Q: The target is the winged helix domain-containing protein of the homologous-pairing protein 2 family: MADSQANSVPRQPGEPPPEQVYAEMNPCEPYSVSNIVDTFEDTSRWTVQRRLNTLVEDGKISKKKHGENRVSYWIPK

The starting binder is an antibody Fv: VH: EVQLVESGGVLVKPGGSLKLSCAASGFTFKDHGMSWVRQTPEKRLEWVATIKKKKGRQYYTDDVKGRFTVSRDNARNNLFLQMSHLRSEDTGIYYCSRSQYRFYLDFWGRGTTLTVSS VL: DIQMTQSPTSLSVSVGETVTITCRISENVYNSLAWYQQKEGKSPQLLVYAASNLLDGVPSRFSGSGSGTQYSLKINSLQSEDFGNYYCQHSIHRRLTFGGGTKVEIK

Structure prediction before any mutation:
């Protein structure tokens, strides 16, 4: 009975897999963590940071520090 | 139960302005993203705007940027769409919808009809 | 720009027949795809999210499938209450894009 009245998408904890983070990036464009966070309705900065780090470790994207507190990620050519 | 009720759709001349409202109930409004979707007379569905939860960012389809503003009043559980410089192509049924995770629209209102005509 | 093609545009079918509606996208959307049903005079209703997850309360004769750039909605043994318009939707790059729709009508 209660399950027949639940016509909503279950709330997800905002744990997108790395490939969904990758899908939000266009080649050769720089992205911040905040740029990627904005492409999801509900996910944490920390989760997105972990996904980006996984993609860097796997060689799928590159990372660059811009001095003090700015980091960019991008899909290389 | 989730309810979304749109209002404010009327006949307006080209170049005119109008504000649509959506009254929400049955869920914690401030904790959910909201979207406006319109349906043309040809029955096509076109996304118009999204506002993320709380005082989140607003996103618009390209052809309404600079003309439409989506906003929310979390204290009164209302979603708004302020429209200006209306064109005949803006004619349609405007639906208020609740957005989830990958912007799946799990609840829709009944819609309010806007006609932009000379 | 991401292109999205929904086919067929319309179907005339009898009760009990099986229907398949297809949505093709010019990019991989990684299962970020939904299906909606709109009955005459009503607003759209979500049927399937994340390509294959059926919302609670949606009859089990509906199923979503696909991956990558091609996704399908299947209706097994169509019932009289299933006619109406069907739409796919994806939301990659913060843009919500709907397919052109498929009108399913009873022969």
């Amino acid at each position: 009975m209660a399950d027949s009245q639940a016509n909503s998408v279950p709330r997800q904890p905002g744990e997108p897999p790395p490939e969904q983070v990758y899908a939000e990036m266009n080649p050769c464009e720089p992205y911040s963590v905040s740029n990627i966070v904005d492409t999801f309705e509900d996910t944490s900065r920390w989760t997105v940071q972990r996904r980006l780090n996984t993609l860097v470790e796997d060689g799928k994207i590159s990372k660059k520090k811009h001095g003090e507190n700015r980091v960019s990620y991008w899909i290389p050519k | 139960e989730v309810q979304l009720v749109e209002s404010g759709g009327v006949l307006v001349k080209p170049g005119g302005s109008l504000k649509l409202s959506c009254a929400a109930s049955g869920f914690t409004f401030k904790d959910h993203g909201m979207s406006w979707v319109r349906q043309t007379p040809e029955k096509r569905l076109e996304w118009v705007a999204t506002i993320k939860k709380k005082k989140g960012r607003q996103y618009y389809t390209d052809d309404v940027k600079g003309r439409f503003t989506v906003s929310r009043d979390n204290a009164r559980n209302n979603l708004f769409l302020q429209m200006s410089h209306l064109r005949s192509e803006d004619t349609g049924i405007y639906y208020c919808s609740r957005s989830q995770y990958r912007f799946y629209l799990d609840f829709w209102g009944r819609g309010t009809t806007l006609t932009v005509s000379s | 720009d991401i292109q999205m093609t929904q086919s067929p545009t319309s179907l005339s079918v009898s009760v009990g027949e099986t229907v398949t509606i297809t949505c093709r996208i010019s990019e991989n959307v990684y299962n970020s795809l939904a299906w909606y049903q709109q009955k005459e005079g009503k607003s759209p209703q979500l049927l399937v999210y994340a390509a294959s997850n059926l919302l609670d309360g949606v009859p089990s004769r509906f199923s979503g499938s696909g991956s990558g750039t091609q996704y399908s909605l299947k209706i097994n043994s169509l019932q009289s209450e299933d006619f109406g318009n069907y739409y796919c939707q994806h939301s990659i790059h913060r843009r919500l894009t709907f397919g052109g729709g498929t009108k399913v009508e009873i022969k």

Where do they meet?

A: Along the target's N-terminal loop around S8 to R11, a helix carrying E19 to E24, and an acidic stretch from D38 to D42. Every structure and binding outcome here comes from computation rather than experiment. Numbering is sequential along each chain; binder residues are marked heavy or light, and unmarked residues are the target's.

Q: Heavy S99 grazes E41, and light L55 rests against N7 and S8. Is predicted binding preserved, improved, or reduced following heavy S99N and light L55Y?

A: Reduced, and no reliable pose emerges. Both side chains grow, so crowding is plausible, but neither change is isolated. The starting design remains the current lead.

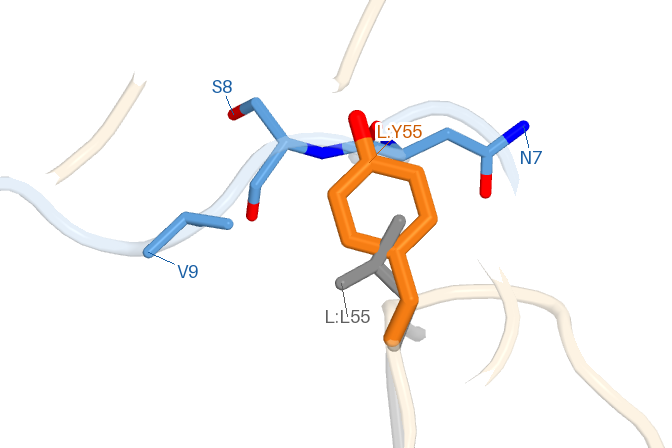
Light L55Y overlaid on the earlier pose near target N7, S8 and V9, with the old side chain gray, the new orange and target residues blue. In every panel, a dashed line is a polar contact in that particular model; some don't hold up in repeat predictions, and the text doesn't count them.

Q: Heavy R98 brushes S8, heavy D106 lies against S8 and V9 and hydrogen-bonds to V9's backbone, and light I92 touches A23. Would heavy R98G, heavy D106N and light I92L make binding worse or better?

A: Worse, by prediction, with the pose uncertain. Removing two charges beside the N-terminal loop may unsettle that contact.

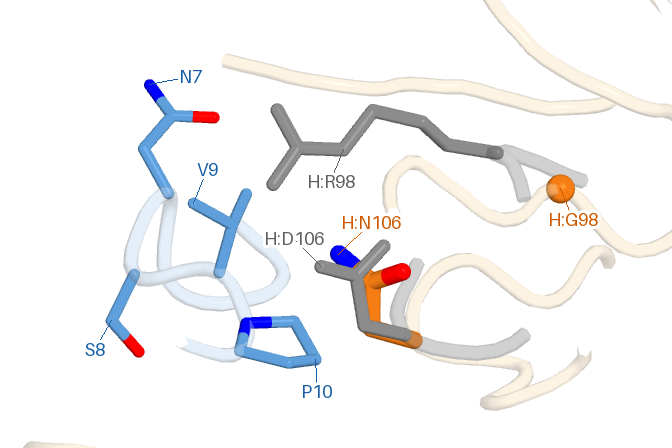
Heavy D106N and heavy R98G beside target N7 to P10.

Q: Heavy K53 forms a salt bridge with D42, and heavy Q100 touches V9. Is modelled binding lower or higher after heavy K53R and heavy Q100E?

A: Higher, so this mutant becomes the current lead. Heavy R53 bridges both E41 and D42, although it sits near the like charge of R11. Heavy E100 keeps V9 and forms a salt bridge with R11. Better charge pairing probably explains the gain.

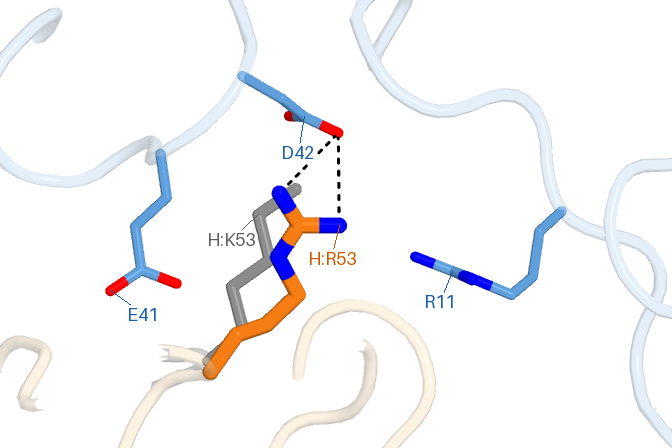
Heavy K53R near target R11, E41 and D42, with the old binder overlaid on the new pose.

Q: Heavy H32 leans on R11, light N28 skims K60, and light R94 hydrogen-bonds to the backbones of A23 and E24. How does predicted binding fare following heavy H32Y, light N28Y and light R94K?

A: It is greatly improved, and all three join the current lead. Heavy Y32 stays on R11, light Y28 lies against Y22 and K60, and light K94 keeps the A23 backbone bond while contacting E24, N26 and Y31. Broader light-chain packing seems a likely reason, though the credit cannot be divided.

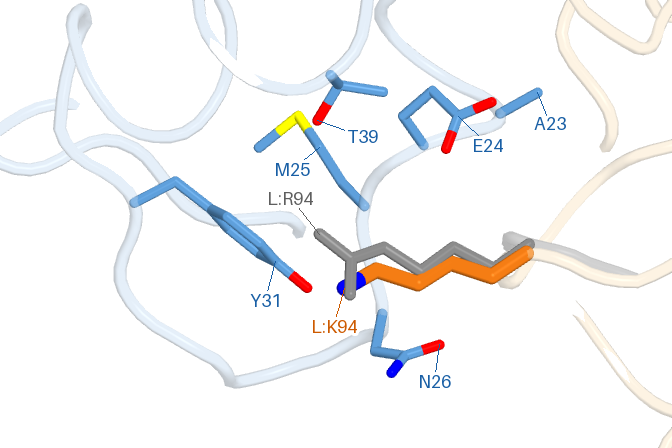
Light R94K among target A23 to N26, Y31 and T39.

Q: Heavy D106 holds V9's backbone, light Y28 meets Y22 and K60, and light Y30 nestles among P18, E19, Y22, L55 and K60, hydrogen-bonding to D58. Would heavy D106N, light Y28H and light Y30R make a worse binder or a better one?

A: Far worse in the prediction, without a dependable pose. Arginine may suit this partly hydrophobic patch poorly, especially beside positive K60.

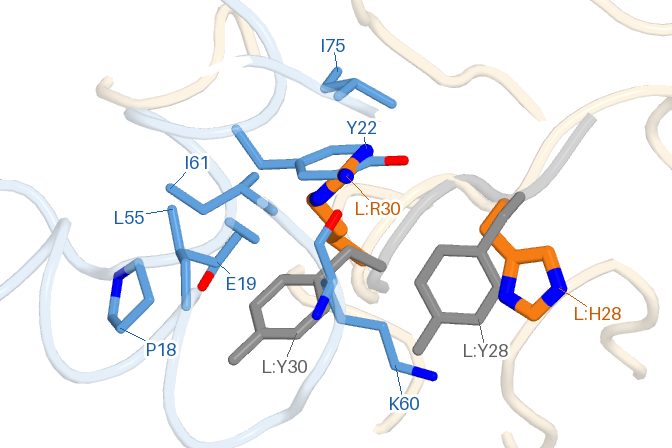
Light Y30R and light Y28H overlaid on the earlier pose near target P18, Y22, L55 and K60.

Q: Heavy K54 grazes E41, heavy F103 sits against Q20, A23, E24 and F40, and heavy Y104 hydrogen-bonds to E19. Is computed binding lower or higher after heavy K54N, heavy F103S and heavy Y104M?

A: Much lower, and the binder cannot be placed reliably. Losing two aromatic rings probably hollows out the contact with the helix.

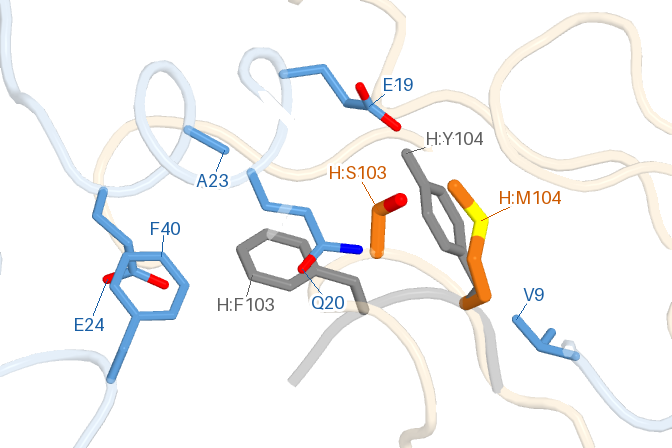
Heavy F103S and heavy Y104M overlaid on the earlier pose near target E19, Q20, A23 and F40.

Q: Light S32 touches E19, while light H93 rests on P27 and shares a backbone hydrogen bond with A23. Is predicted binding preserved, improved, or reduced following light S32N and light H93F?

A: Sharply reduced, with no trustworthy pose. Phenylalanine lacks histidine's polar nitrogens and might disturb that loop, but this mutant alone cannot separate the changes.

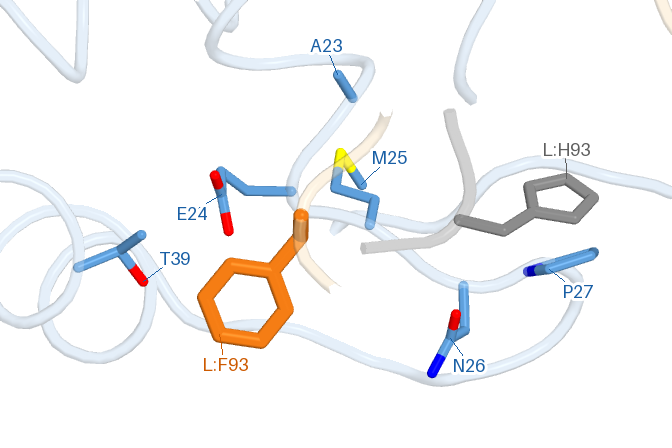
Light H93F overlaid on the earlier pose beside target A23 to P27.

Q: Heavy Y59 hydrogen-bonds to E24, heavy F107 lies on Q5 and S8, and light Y28 meets Y22 and K60. Hypothetically, would heavy Y59L, heavy F107Y and light Y28R be worse or better?

A: Much worse for modelled binding, and the pose is unresolved. Leucine cannot supply tyrosine's hydrogen bond, and arginine may be repelled by K60.

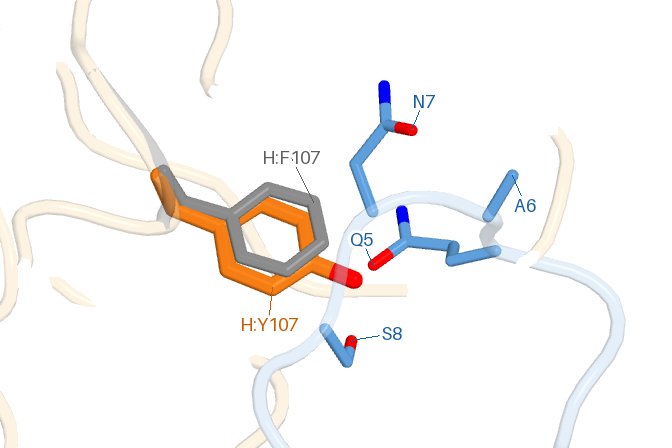
Heavy F107Y overlaid on the earlier pose along target Q5 to S8.

Q: With heavy F107 on Q5 and S8, and light S91 just reaching A23, is expected binding lower or higher after heavy F107L and light S91N?

A: Lower. Heavy L107 makes no consistent contact, while light N91 still only brushes A23. The ring probably covers the N-terminal loop better than leucine, though packing on E19 and E24 also slips elsewhere.

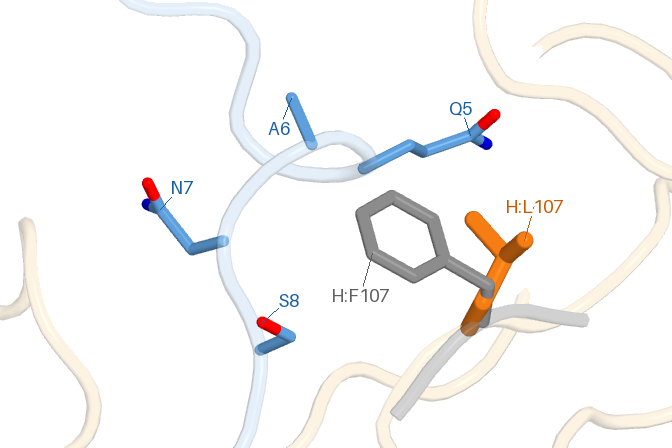
Heavy F107L beside target Q5 to S8.

Q: Heavy R53 pairs with D42, and heavy E100 pairs with R11 and hydrogen-bonds to Q12's backbone. What happens to predicted binding following the reversions heavy R53K and heavy E100Q?

A: It is greatly reduced, and the pose moves. Heavy K53 still bridges D42, but heavy Q100 only skims V9, R11 and E41. That points toward the lost R11 salt bridge, without isolating it.

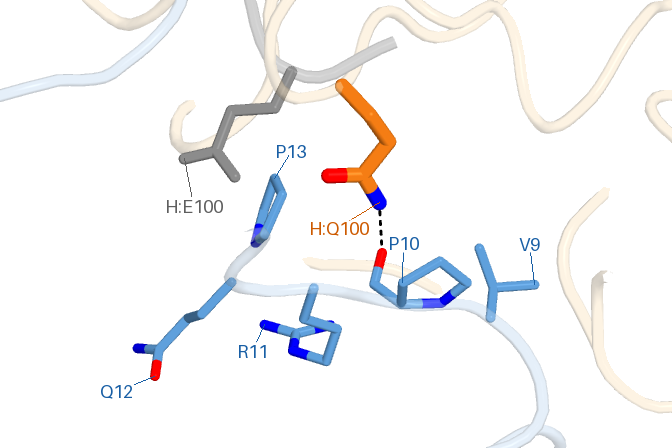
Heavy E100Q beside target V9 to P13.

Q: Heavy D106 contacts S8 and V9, and heavy F107 contacts Q5 and S8. Would heavy D106R and heavy F107L make binding worse or better?

A: Far worse, as computed, with no settled pose. The other mutant carrying heavy F107L suffers less, suggesting that a long, positive arginine fits badly in the short aspartate's place.

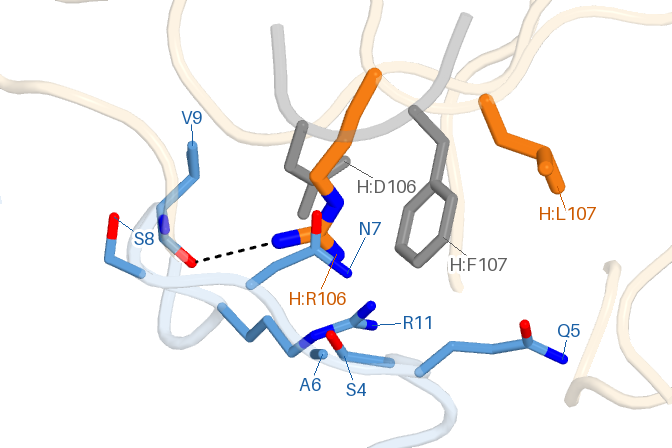
Heavy D106R and heavy F107L along target S4 to V9 and R11.

Q: Heavy E100 pairs with R11, heavy Y101 touches F40 and bonds to G14's backbone, and light Y28 meets Y22 and K60. Is modelled binding lower or higher after heavy E100K, heavy Y101R and light Y28N?

A: Much lower, and placement is uncertain. New positive charges near R11 probably turn attraction into repulsion, and two aromatic surfaces disappear too.

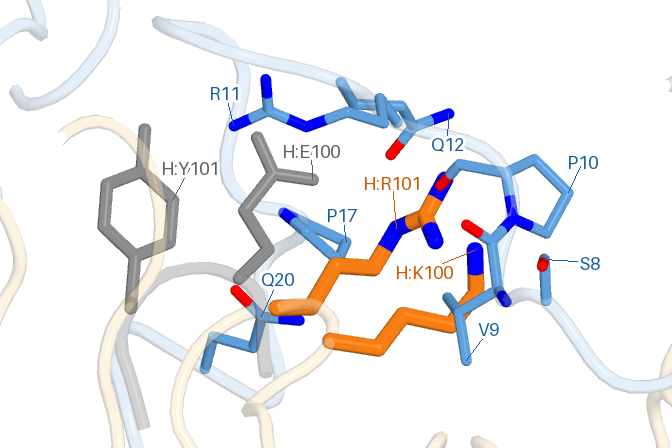
Heavy Y101R and heavy E100K overlaid on the earlier pose near target R11, Q12, P17 and Q20.

Q: Heavy R57 rests on T39, and heavy E100 spans R11 to P13. Is predicted binding preserved, improved, or reduced following heavy R57T and heavy E100D?

A: Strongly reduced. Heavy T57 has no lasting contact, heavy D100 merely grazes V9, and heavy R102 loses its salt bridge with E24. Aspartate keeps the charge but is one carbon shorter, apparently too short to reach R11.

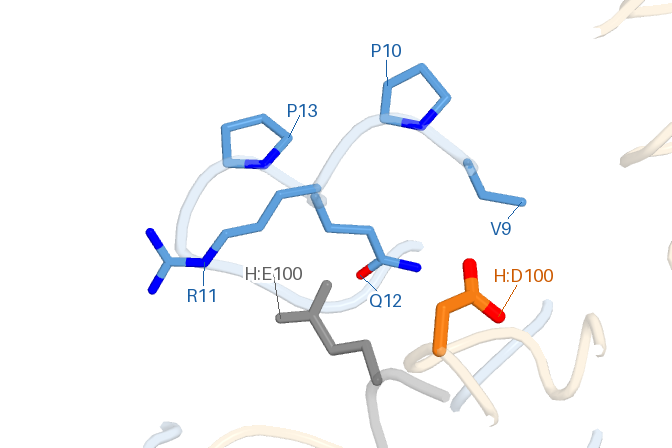
Heavy E100D beside target V9 to P13.

Q: Light D56 brushes N7, and light H93 contacts A23 and P27. Would light D56M and light H93S make this binder worse or better?

A: Far worse, by prediction, with no reliable pose. Serine may be too small to cover P27. Both mutants replacing this histidine fare badly, though each carries another change.

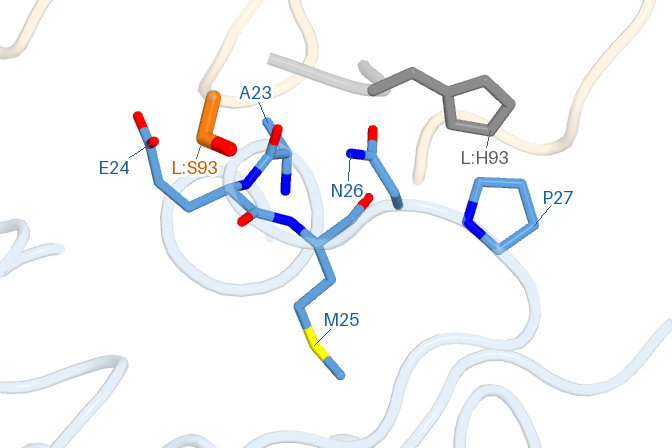
Light H93S overlaid on the earlier pose beside target A23 to P27.

Q: Heavy S99 has no consistent target contact, and light S32 touches E19. Is computed binding lower or higher after heavy S99G and light S32N?

A: Higher, and both enter the current lead. Light N32 adds a hydrogen bond to E19's backbone, and heavy D31 gains a salt bridge with R11. Heavy G99 still makes no steady contact, so any benefit may come through loop shape. This also casts suspicion on light H93F in the earlier mutant containing light S32N.

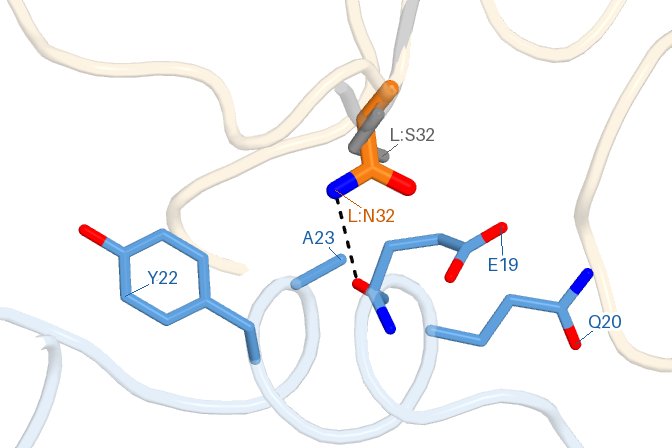
Light S32N beside target E19, Q20, Y22 and A23.

Q: Light Y49, in the framework, covers V9 and P10, light D56 skims A6 and N7, and light S91 grazes A23. How does predicted binding respond to light Y49D, light D56Y and light S91D?

A: It is greatly reduced, leaving the pose unclear. Aspartates probably pay a price for shedding water beside nonpolar V9, P10 and A23.

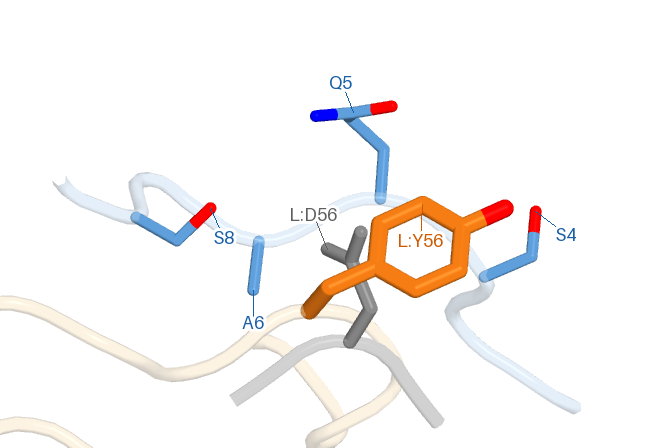
Light D56Y near target S4, Q5, A6 and S8.

Q: Heavy K54 brushes E41, while light Y30 contacts P18, E19, Y22, L55 and K60 and bonds to D58. Hypothetically, would heavy K54R and light Y30L be worse or better?

A: Much worse for modelled binding. Heavy R54 now lies against E41, but light L30 loses P18, L55 and the D58 hydrogen bond. Tyrosine's reach and hydroxyl both seem valuable here.

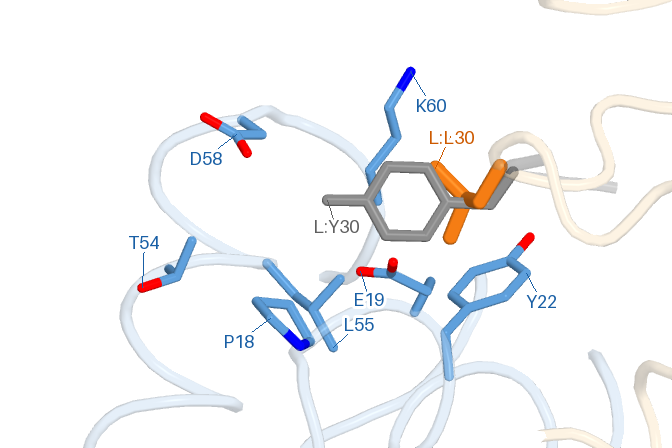
Light Y30L among target P18, E19, Y22, L55, D58 and K60.

Q: Heavy E100 holds R11 and Q12, and heavy Y104 only skims V9, E19 and Q20. Is expected binding lower or higher after heavy E100A and heavy Y104F?

A: Much lower, with no dependable pose. Alanine cannot form the salt bridge, a likely cause given the other replacements of this glutamate, though the missing tyrosine hydroxyl may contribute.

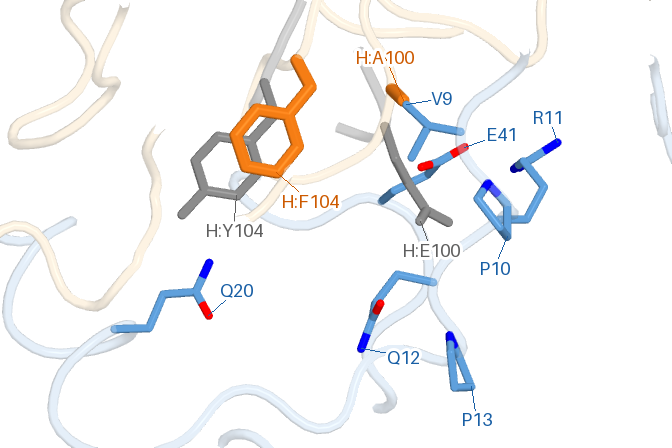
Heavy E100A and heavy Y104F near target V9, R11, Q12 and Q20.

Q: Which design comes out best overall?

A: The one carrying heavy H32Y, heavy K53R, heavy S99G, heavy Q100E, light N28Y, light S32N and light R94K. It has a confidently modelled interface and is predicted to bind far better than the start: VH: EVQLVESGGVLVKPGGSLKLSCAASGFTFKDYGMSWVRQTPEKRLEWVATIKRKKGRQYYTDDVKGRFTVSRDNARNNLFLQMSHLRSEDTGIYYCSRGEYRFYLDFWGRGTTLTVSS VL: DIQMTQSPTSLSVSVGETVTITCRISEYVYNNLAWYQQKEGKSPQLLVYAASNLLDGVPSRFSGSGSGTQYSLKINSLQSEDFGNYYCQHSIHKRLTFGGGTKVEIK

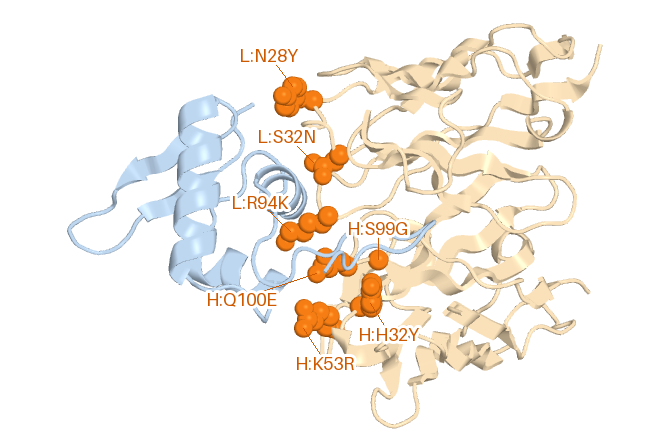
The whole final complex, with the target pale blue, the binder pale orange and side chains differing from the start as orange spheres.

Q: What does this target want from a binder?

A: The predictions favor matched charges with enough reach: glutamate at heavy 100 for R11, a positive residue at heavy 53 for D42, and heavy K52 and heavy R102 for E24. They favor aromatic packing, with light Y28 and light Y30 around K60, heavy F103 on the helix, and heavy F107 and light Y49 along the N-terminal loop. Heavy D106, light N32, light H93 and light K94 add hydrogen bonds to the target's backbone.

Because the changes come in groups, individual roles remain inferences. Still, the predictions argue against shortening or neutralizing heavy E100, shrinking those aromatic side chains, pointing positive charges at K60, or placing new charges against V9 and P10.